Student: The target is a DUF3297 family protein from Aquincola, possibly just one domain of it: MTDADNRPPLPDHLSIDPRSPHHVAAVFEHDIGIRFNGKEMTNVEEYCVSAGWVKVPAGKTLDRKGRPLLLQLKGKVEPFYR

The starting design is a 93-residue minibinder: SNHAKRKARIRALIPLAIEIATDIIILLREGGDGKISDETRRKLEKLIRDTKKVGVDVDFHIDEYKGSPREIAQRVLNFALGIIPILIFLFNQ

Predicted structure:
Amino acid sequence: MTDADNRPPLPDHLSIDPRSPHHVAAVFEHDIGIRFNGKEMTNVEEYCVSAGWVKVPAGKTLDRKGRPLLLQLKGKVEPFYR
Amino acid sequence: SNHAKRKARIRALIPLAIEIATDIIILLREGGDGKISDETRRKLEKLIRDTKKVGVDVDFHIDEYKGSPREIAQRVLNFALGIIPILIFLFNQ
């Protein structure tokens, strides 16, 4: 068998948060990368390809509820399996 | 070009974030009440407003945070330090 994938297709909208309706546990059995505007970006917590955004934490900054403060970056999003 | 204009805007934001971080580091070392100056607050508001223009949206509202002035200043410092690597990443695109 070639490297042709039996892995599930990466969804249009995906979140690492297990409580999110956009969490798809099956894809996280694999190593996922995100390219943002053609360059790989680490620490992406959520993306939407069709809407063209990623959410990344702003370092150690917390929101008023004590969760990581997320920045939404608009651009071209390309998720992939390694 | 639009790419060059975007890069120029991002390039200007990095020093602003550094200024905010520097203001707060000095403030926190001084031992006073730790209340962020009006000038530093204006820099933060400009940073948030101007990063939105380059496609970075953030829900950071300093007035919604509870805690002492020093705790609030620490949150602003963490924000300024946290956004700098993101701005550098975007600048290098």

How does it sit?

Tutor: Every structure and binding outcome we discuss is computed rather than measured. A binder loop runs along a target strand, with G55 and D57 making backbone hydrogen bonds to the target's K74 and Q72. The binder's V56, V58, F60 and I86 cover a hydrophobic patch formed by the target's V56, L69, L71 and L73. Binder residues E64, Y65, N78 and F79 hold the target loop from T61 to R64, while F89, L90 and Q93, around the end of helix 3, meet the target between F36 and M41.

Student: Call the best design so far the incumbent. What is the expected outcome of I86→D with Q93→L?

Tutor: Binding is likely much impaired. I86 lies against the target's V56, L71 and L73, whereas aspartate reaches only L71 and puts a charge on a greasy surface, which is probably costly. Leucine at 93 trades hydrogen bonds to the target's F36 backbone and N37 for nonpolar contact, so either change could contribute.

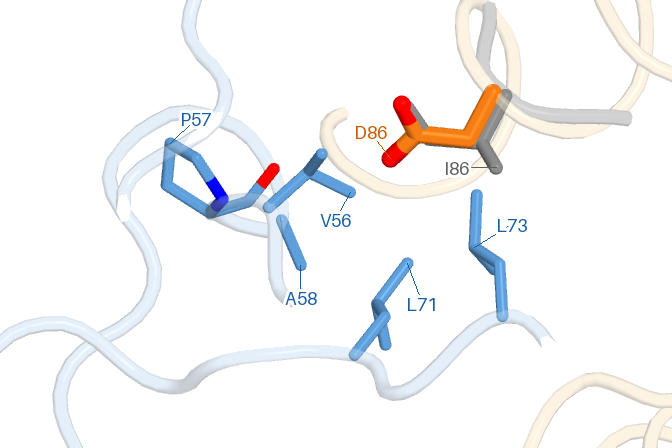
I86→D beside the target's V56, L71 and L73, with the old side chain gray, the new one orange and target residues blue. Dashes in these pictures mark polar contacts in a single prediction; only those that persist from model to model count as bonds in the text.

Student: Is the candidate with V56→L and I86→V a stronger binder than the incumbent, or a weaker one?

Tutor: A weaker one, by prediction. Both positions still touch the target's L71 and L73, but the shorter valine at 86 misses the target's V56. The binder's V58 and L90 also lose contacts. Shape seems to matter here, beyond simply being hydrophobic.

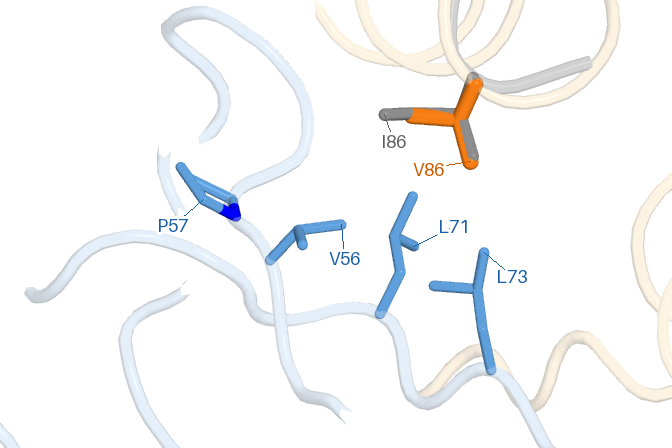
I86→V near the target's V56, P57, L71 and L73.

Student: True or false: D59→F with F89→Y strengthens binding.

Tutor: False; predicted binding gets far weaker. Loop position 59 only grazes the target's L69 either way. Tyrosine at 89 adds hydrogen bonds to the target's F36 and K39 backbone but gives up E40, and the binder's L90 leaves F36. These contacts don't readily explain so large a drop.

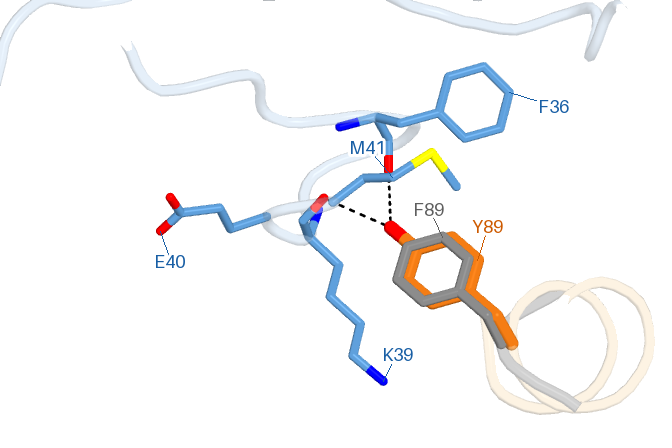
F89→Y among the target's F36, K39, E40 and M41.

Student: Would swapping in I86→R and F89→W improve our hit?

Tutor: No, it is a predicted setback. Arginine hydrogen-bonds to the target's P57 backbone but loses L73 and brings charge to the hydrophobic patch. Tryptophan exchanges the target's E40 for F36. The binder's F60 and L90 each lose a contact, suggesting that the extra bulk disturbs the fit.

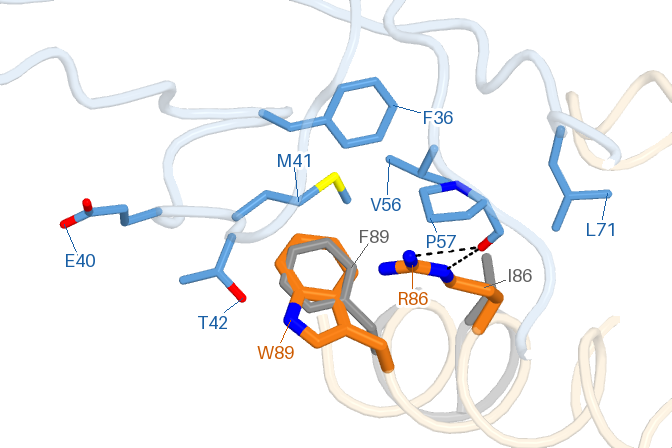
I86→R and F89→W with the target's F36, E40, M41, V56, P57 and L71.

Student: Are Y65→N and Q93→Y likely to reinforce the interaction?

Tutor: No, they likely undermine it badly. Y65 hydrogen-bonds to the target's L62 backbone and rests against D63 and R64; the smaller asparagine holds none of them, and the neighbouring E64 salt bridge disappears. Tyrosine at 93 touches the target's N37 without glutamine's hydrogen bonds. Both ends of the interface seem to loosen.

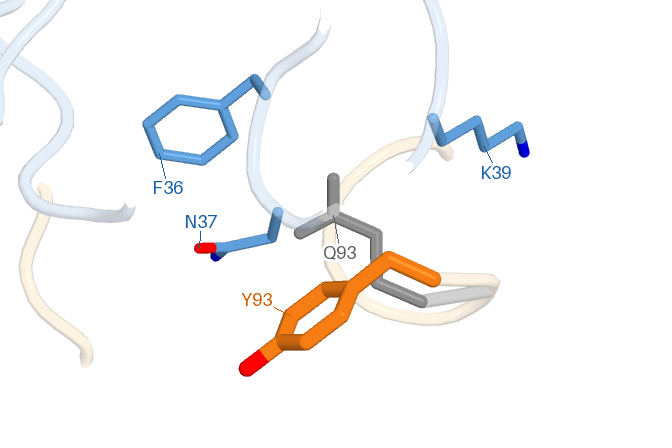
Q93→Y next to the target's F36, N37 and K39.

Student: Do D59→P and F79→L leave affinity intact?

Tutor: Predicted affinity actually increases, and this candidate becomes the incumbent. Where aspartate only brushed the target's L69, proline lies against L69, L70 and L71. Its nonpolar ring suits that surface and may stiffen the binder loop. Leucine at 79 keeps the backbone hydrogen bond to the target's T61 and leans on T61 instead of L69. The gain belongs to the pair.

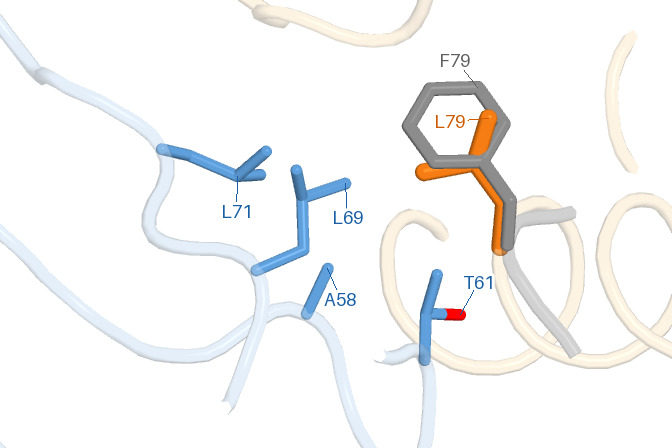
F79→L with the target's A58, T61, L69 and L71.

Student: Against this new incumbent, what do you expect from V56→G with L90→Y?

Tutor: Likely a large loss. Glycine removes the side chain covering the target's L71 and L73, and the binder's P59 also slips off L71. Tyrosine at 90 keeps the target's F36 and adds L73, but that apparently cannot offset a stripped, more flexible loop.

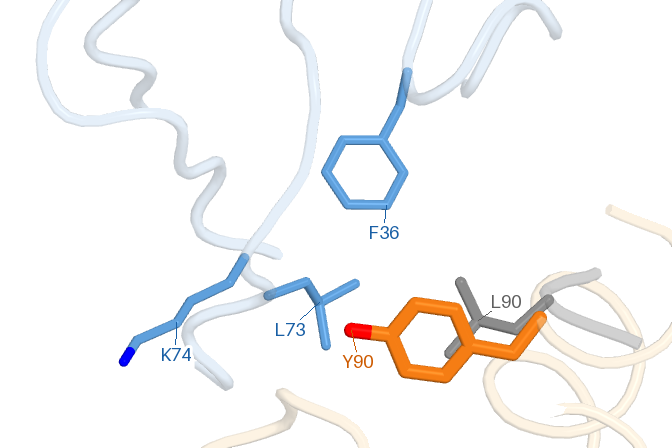
L90→Y near the target's F36, L73 and K74.

Student: Which describes R75→K with L79→Q, stronger or weaker?

Tutor: Much weaker in the model. Both changes are in helix 3, where position 75 stays only marginally in touch with the target. Glutamine at 79 retains the backbone hydrogen bond to the target's T61 but loses leucine's close fit against it, and the binder's Y65 lets go of L62 and D63. Position 79 may need a nonpolar side chain.

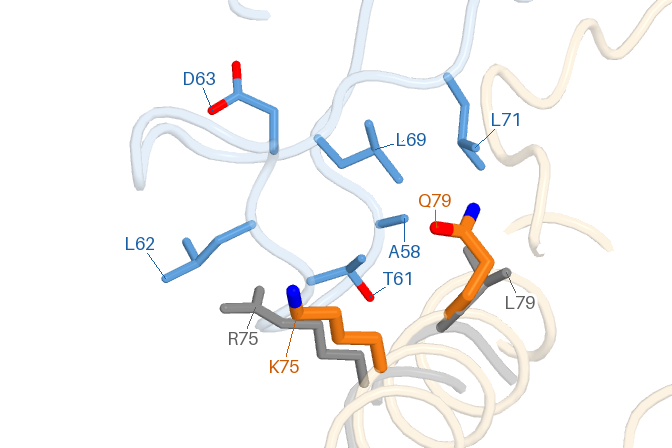
R75→K and L79→Q with the target's T61, L62, D63, L69 and L71.

Student: True or false: V56→I with N78→D improves binding.

Tutor: False; predicted binding is essentially unchanged, so the incumbent stays. Isoleucine, branched near the backbone like valine, covers the same target residues, L71 and L73. Aspartate preserves the contacts with the target's T61 and adds one with K60, without evident benefit.

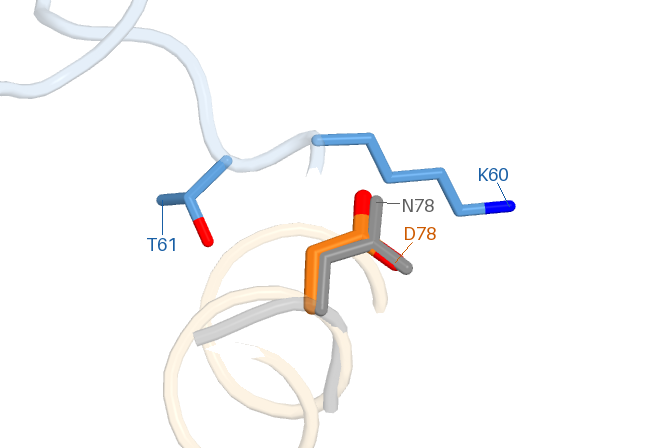
N78→D beside the target's K60 and T61.

Student: Would G55→Q with F89→N give us a better hit?

Tutor: No, the prediction is a step back. Glutamine keeps the backbone bond to the target's K74 and adds side-chain contact. Asparagine, however, only skims the target's M41, where phenylalanine spanned K39, E40 and M41, and the binder's Q93 loses its bond to F36. Losing that broad nonpolar cover is the likelier cause.

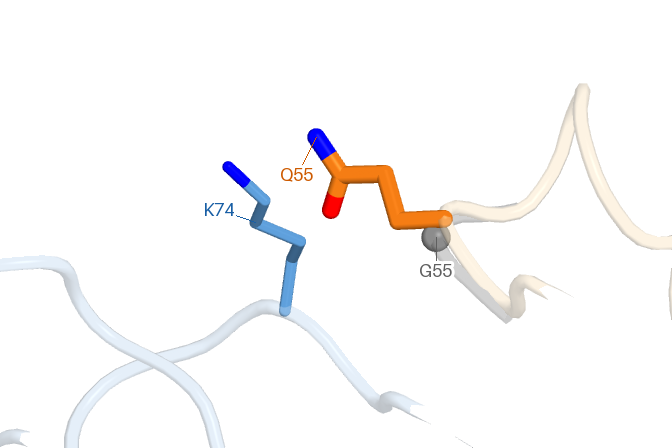
G55→Q next to the target's K74.

Student: Is the interaction likely to be reinforced by R6→I and L47→F?

Tutor: No, likely left as is. R6, in helix 1, hardly reaches the target's N37, and isoleucine makes no lasting contact. Position 47, in helix 2, is off the interface with either residue. The binder's I83 picks up the target's L71, but the incumbent stands.

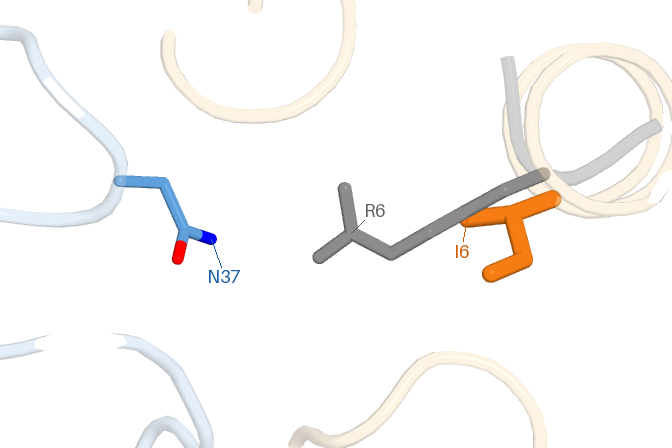
R6→I near the target's N37.

Student: Does affinity survive P59→W with G82→M?

Tutor: No, predicted affinity drops sharply, and the binder cannot be placed reliably, so there are no new contacts to read. P59 sat against the target's L69 to L71, and G82, in helix 3, lay just beside the target's A58 and G59. Methionine may find no room there, or tryptophan may disrupt the loop.

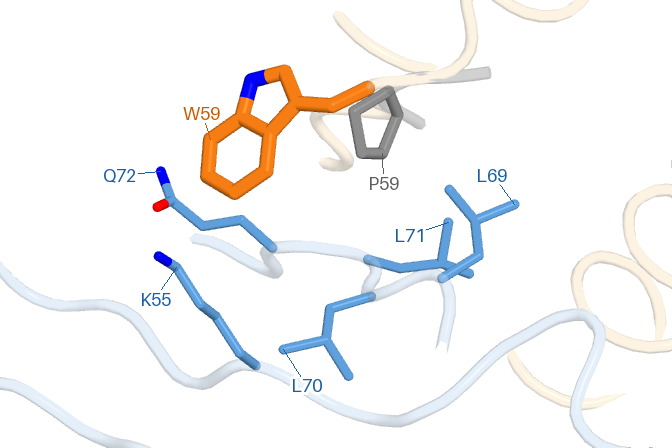
P59→W with the target's K55, L69, L70, L71 and Q72.

Student: How should P15→L with R75→N compare with the incumbent?

Tutor: Binding is likely improved, and both changes carry forward. Arginine only brushed the target's T61 to D63, while the shorter asparagine hydrogen-bonds to the L62 backbone. The binder's Y65 gains close contact with L62, and I83 with L71. Position 15 stays off the target, though replacing proline may steady helix 1, so either change could be helping.

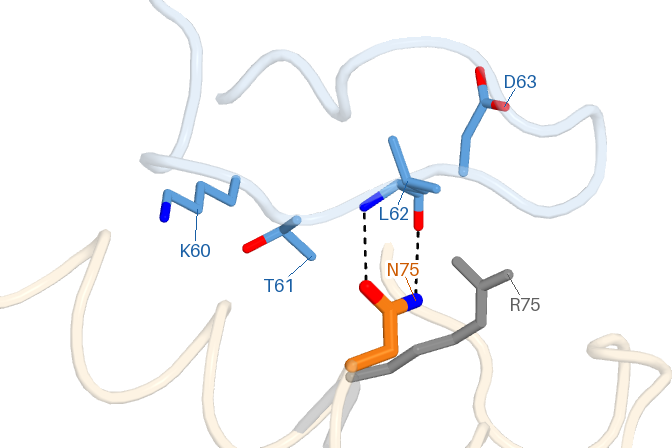
R75→N beside the target's K60, T61, L62 and D63.

Student: Stronger or weaker with V56→I and P59→Y?

Tutor: Neither; it is predicted to bind equivalently. Isoleucine again covers the target's L71 and L73. Tyrosine gives up proline's contacts with L69 to L71 but hydrogen-bonds to the target's R64, perhaps compensating. Evidently an aromatic residue at 59 can be tolerated, though we keep the incumbent.

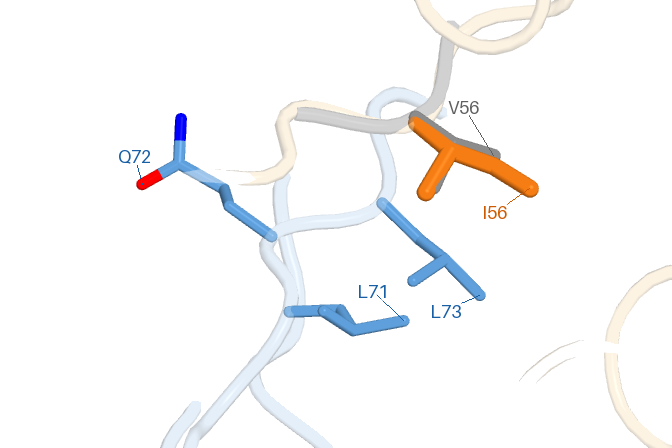
V56→I with the target's L71, Q72 and L73.

Student: True or false: F89→L with L90→F tightens binding.

Tutor: False; modelled binding stays about level. Leucine at 89 holds only the target's M41, while phenylalanine at 90 settles against F36 and L73, which the incumbent's L90 scarcely reaches. Some contacts with the target's V56 and L71 lapse. Moving the ring along one position seems an even trade.

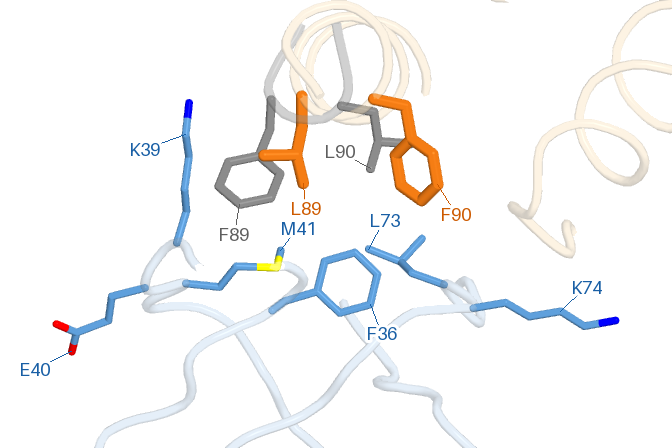
F89→L and L90→F with the target's F36, K39, E40, M41, L73 and K74.

Student: Would switching to G55→D and E64→P improve the hit?

Tutor: No, it is a lateral move in the prediction. Aspartate keeps the backbone bond to the target's K74 and adds side-chain contact. Proline abandons the salt bridge to the target's R64, although the binder's H61 moves against that arginine, and Y65 releases L62. Either the gains offset the losses, or those links contribute little.

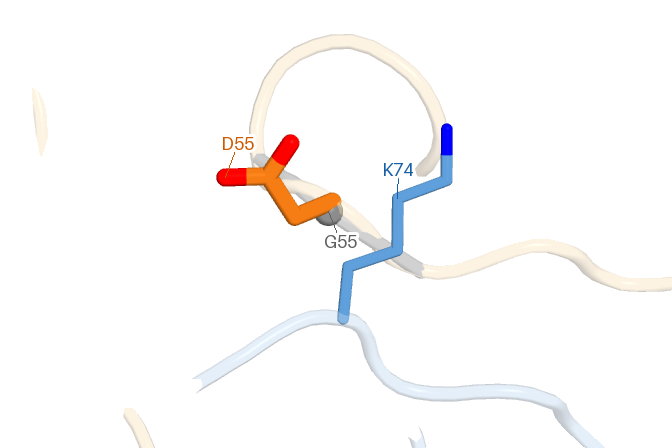
G55→D beside the target's K74.

Student: Are V58→T and E64→R likely to strengthen the interaction?

Tutor: No, it likely stays much the same. Threonine, shaped like valine, still meets the target's L71, though the binder's P59 loses L70 and L71. The new arginine keeps contact with the target's R64 despite their like charges. This again suggests the salt bridge is dispensable, perhaps because water screens the charges.

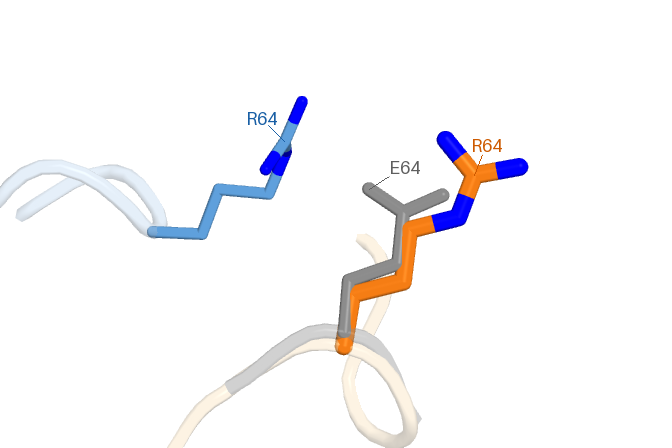
The binder's E64→R next to the target's R64.

Student: Which design comes out best overall?

Tutor: The one carrying P15→L, D59→P, R75→N and F79→L. It is predicted to bind far better than the start, with a confidently modelled interface: SNHAKRKARIRALILLAIEIATDIIILLREGGDGKISDETRRKLEKLIRDTKKVGVDVPFHIDEYKGSPREIAQNVLNLALGIIPILIFLFNQ

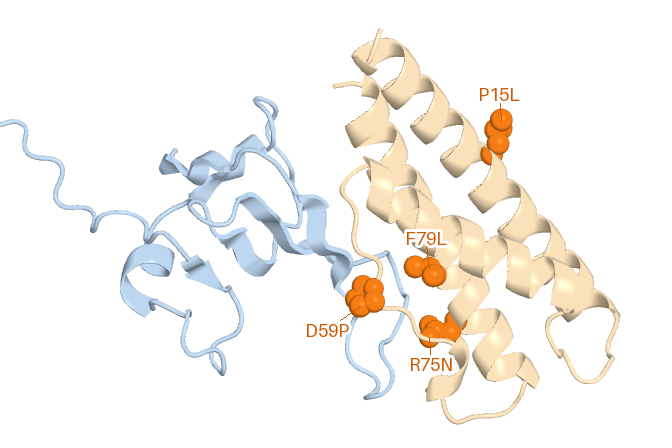
The final complex, with the target pale blue, the binder pale orange and side chains that differ from the start as orange spheres.

Student: What does this target want from a binder?

Tutor: The predictions favor backbone pairing from binder positions 55 and 57 to the target's K74 and Q72, beside close nonpolar cover of L69, L71 and L73. That means valine or isoleucine at 56, isoleucine at 86 and phenylalanine kept at 60. Proline at 59 suits this surface, although tyrosine is tolerated.

Along the target's T61 to R64 loop, they favor tyrosine at 65, asparagine at 75 to bond with the backbone, asparagine or aspartate at 78, and leucine at 79. Near the target's F36 to M41, they favor phenylalanine at 89, or at 90 with leucine at 89, and glutamine's hydrogen bonds at 93. Binder positions 55 and 64 look permissive.

They argue against charge or a shorter side chain at 86, glycine or leucine at 56, small polar residues at 65 or 89, glutamine at 79, and enlarging 59 and 82 together. Every change comes paired with another, so each single-position preference remains an inference.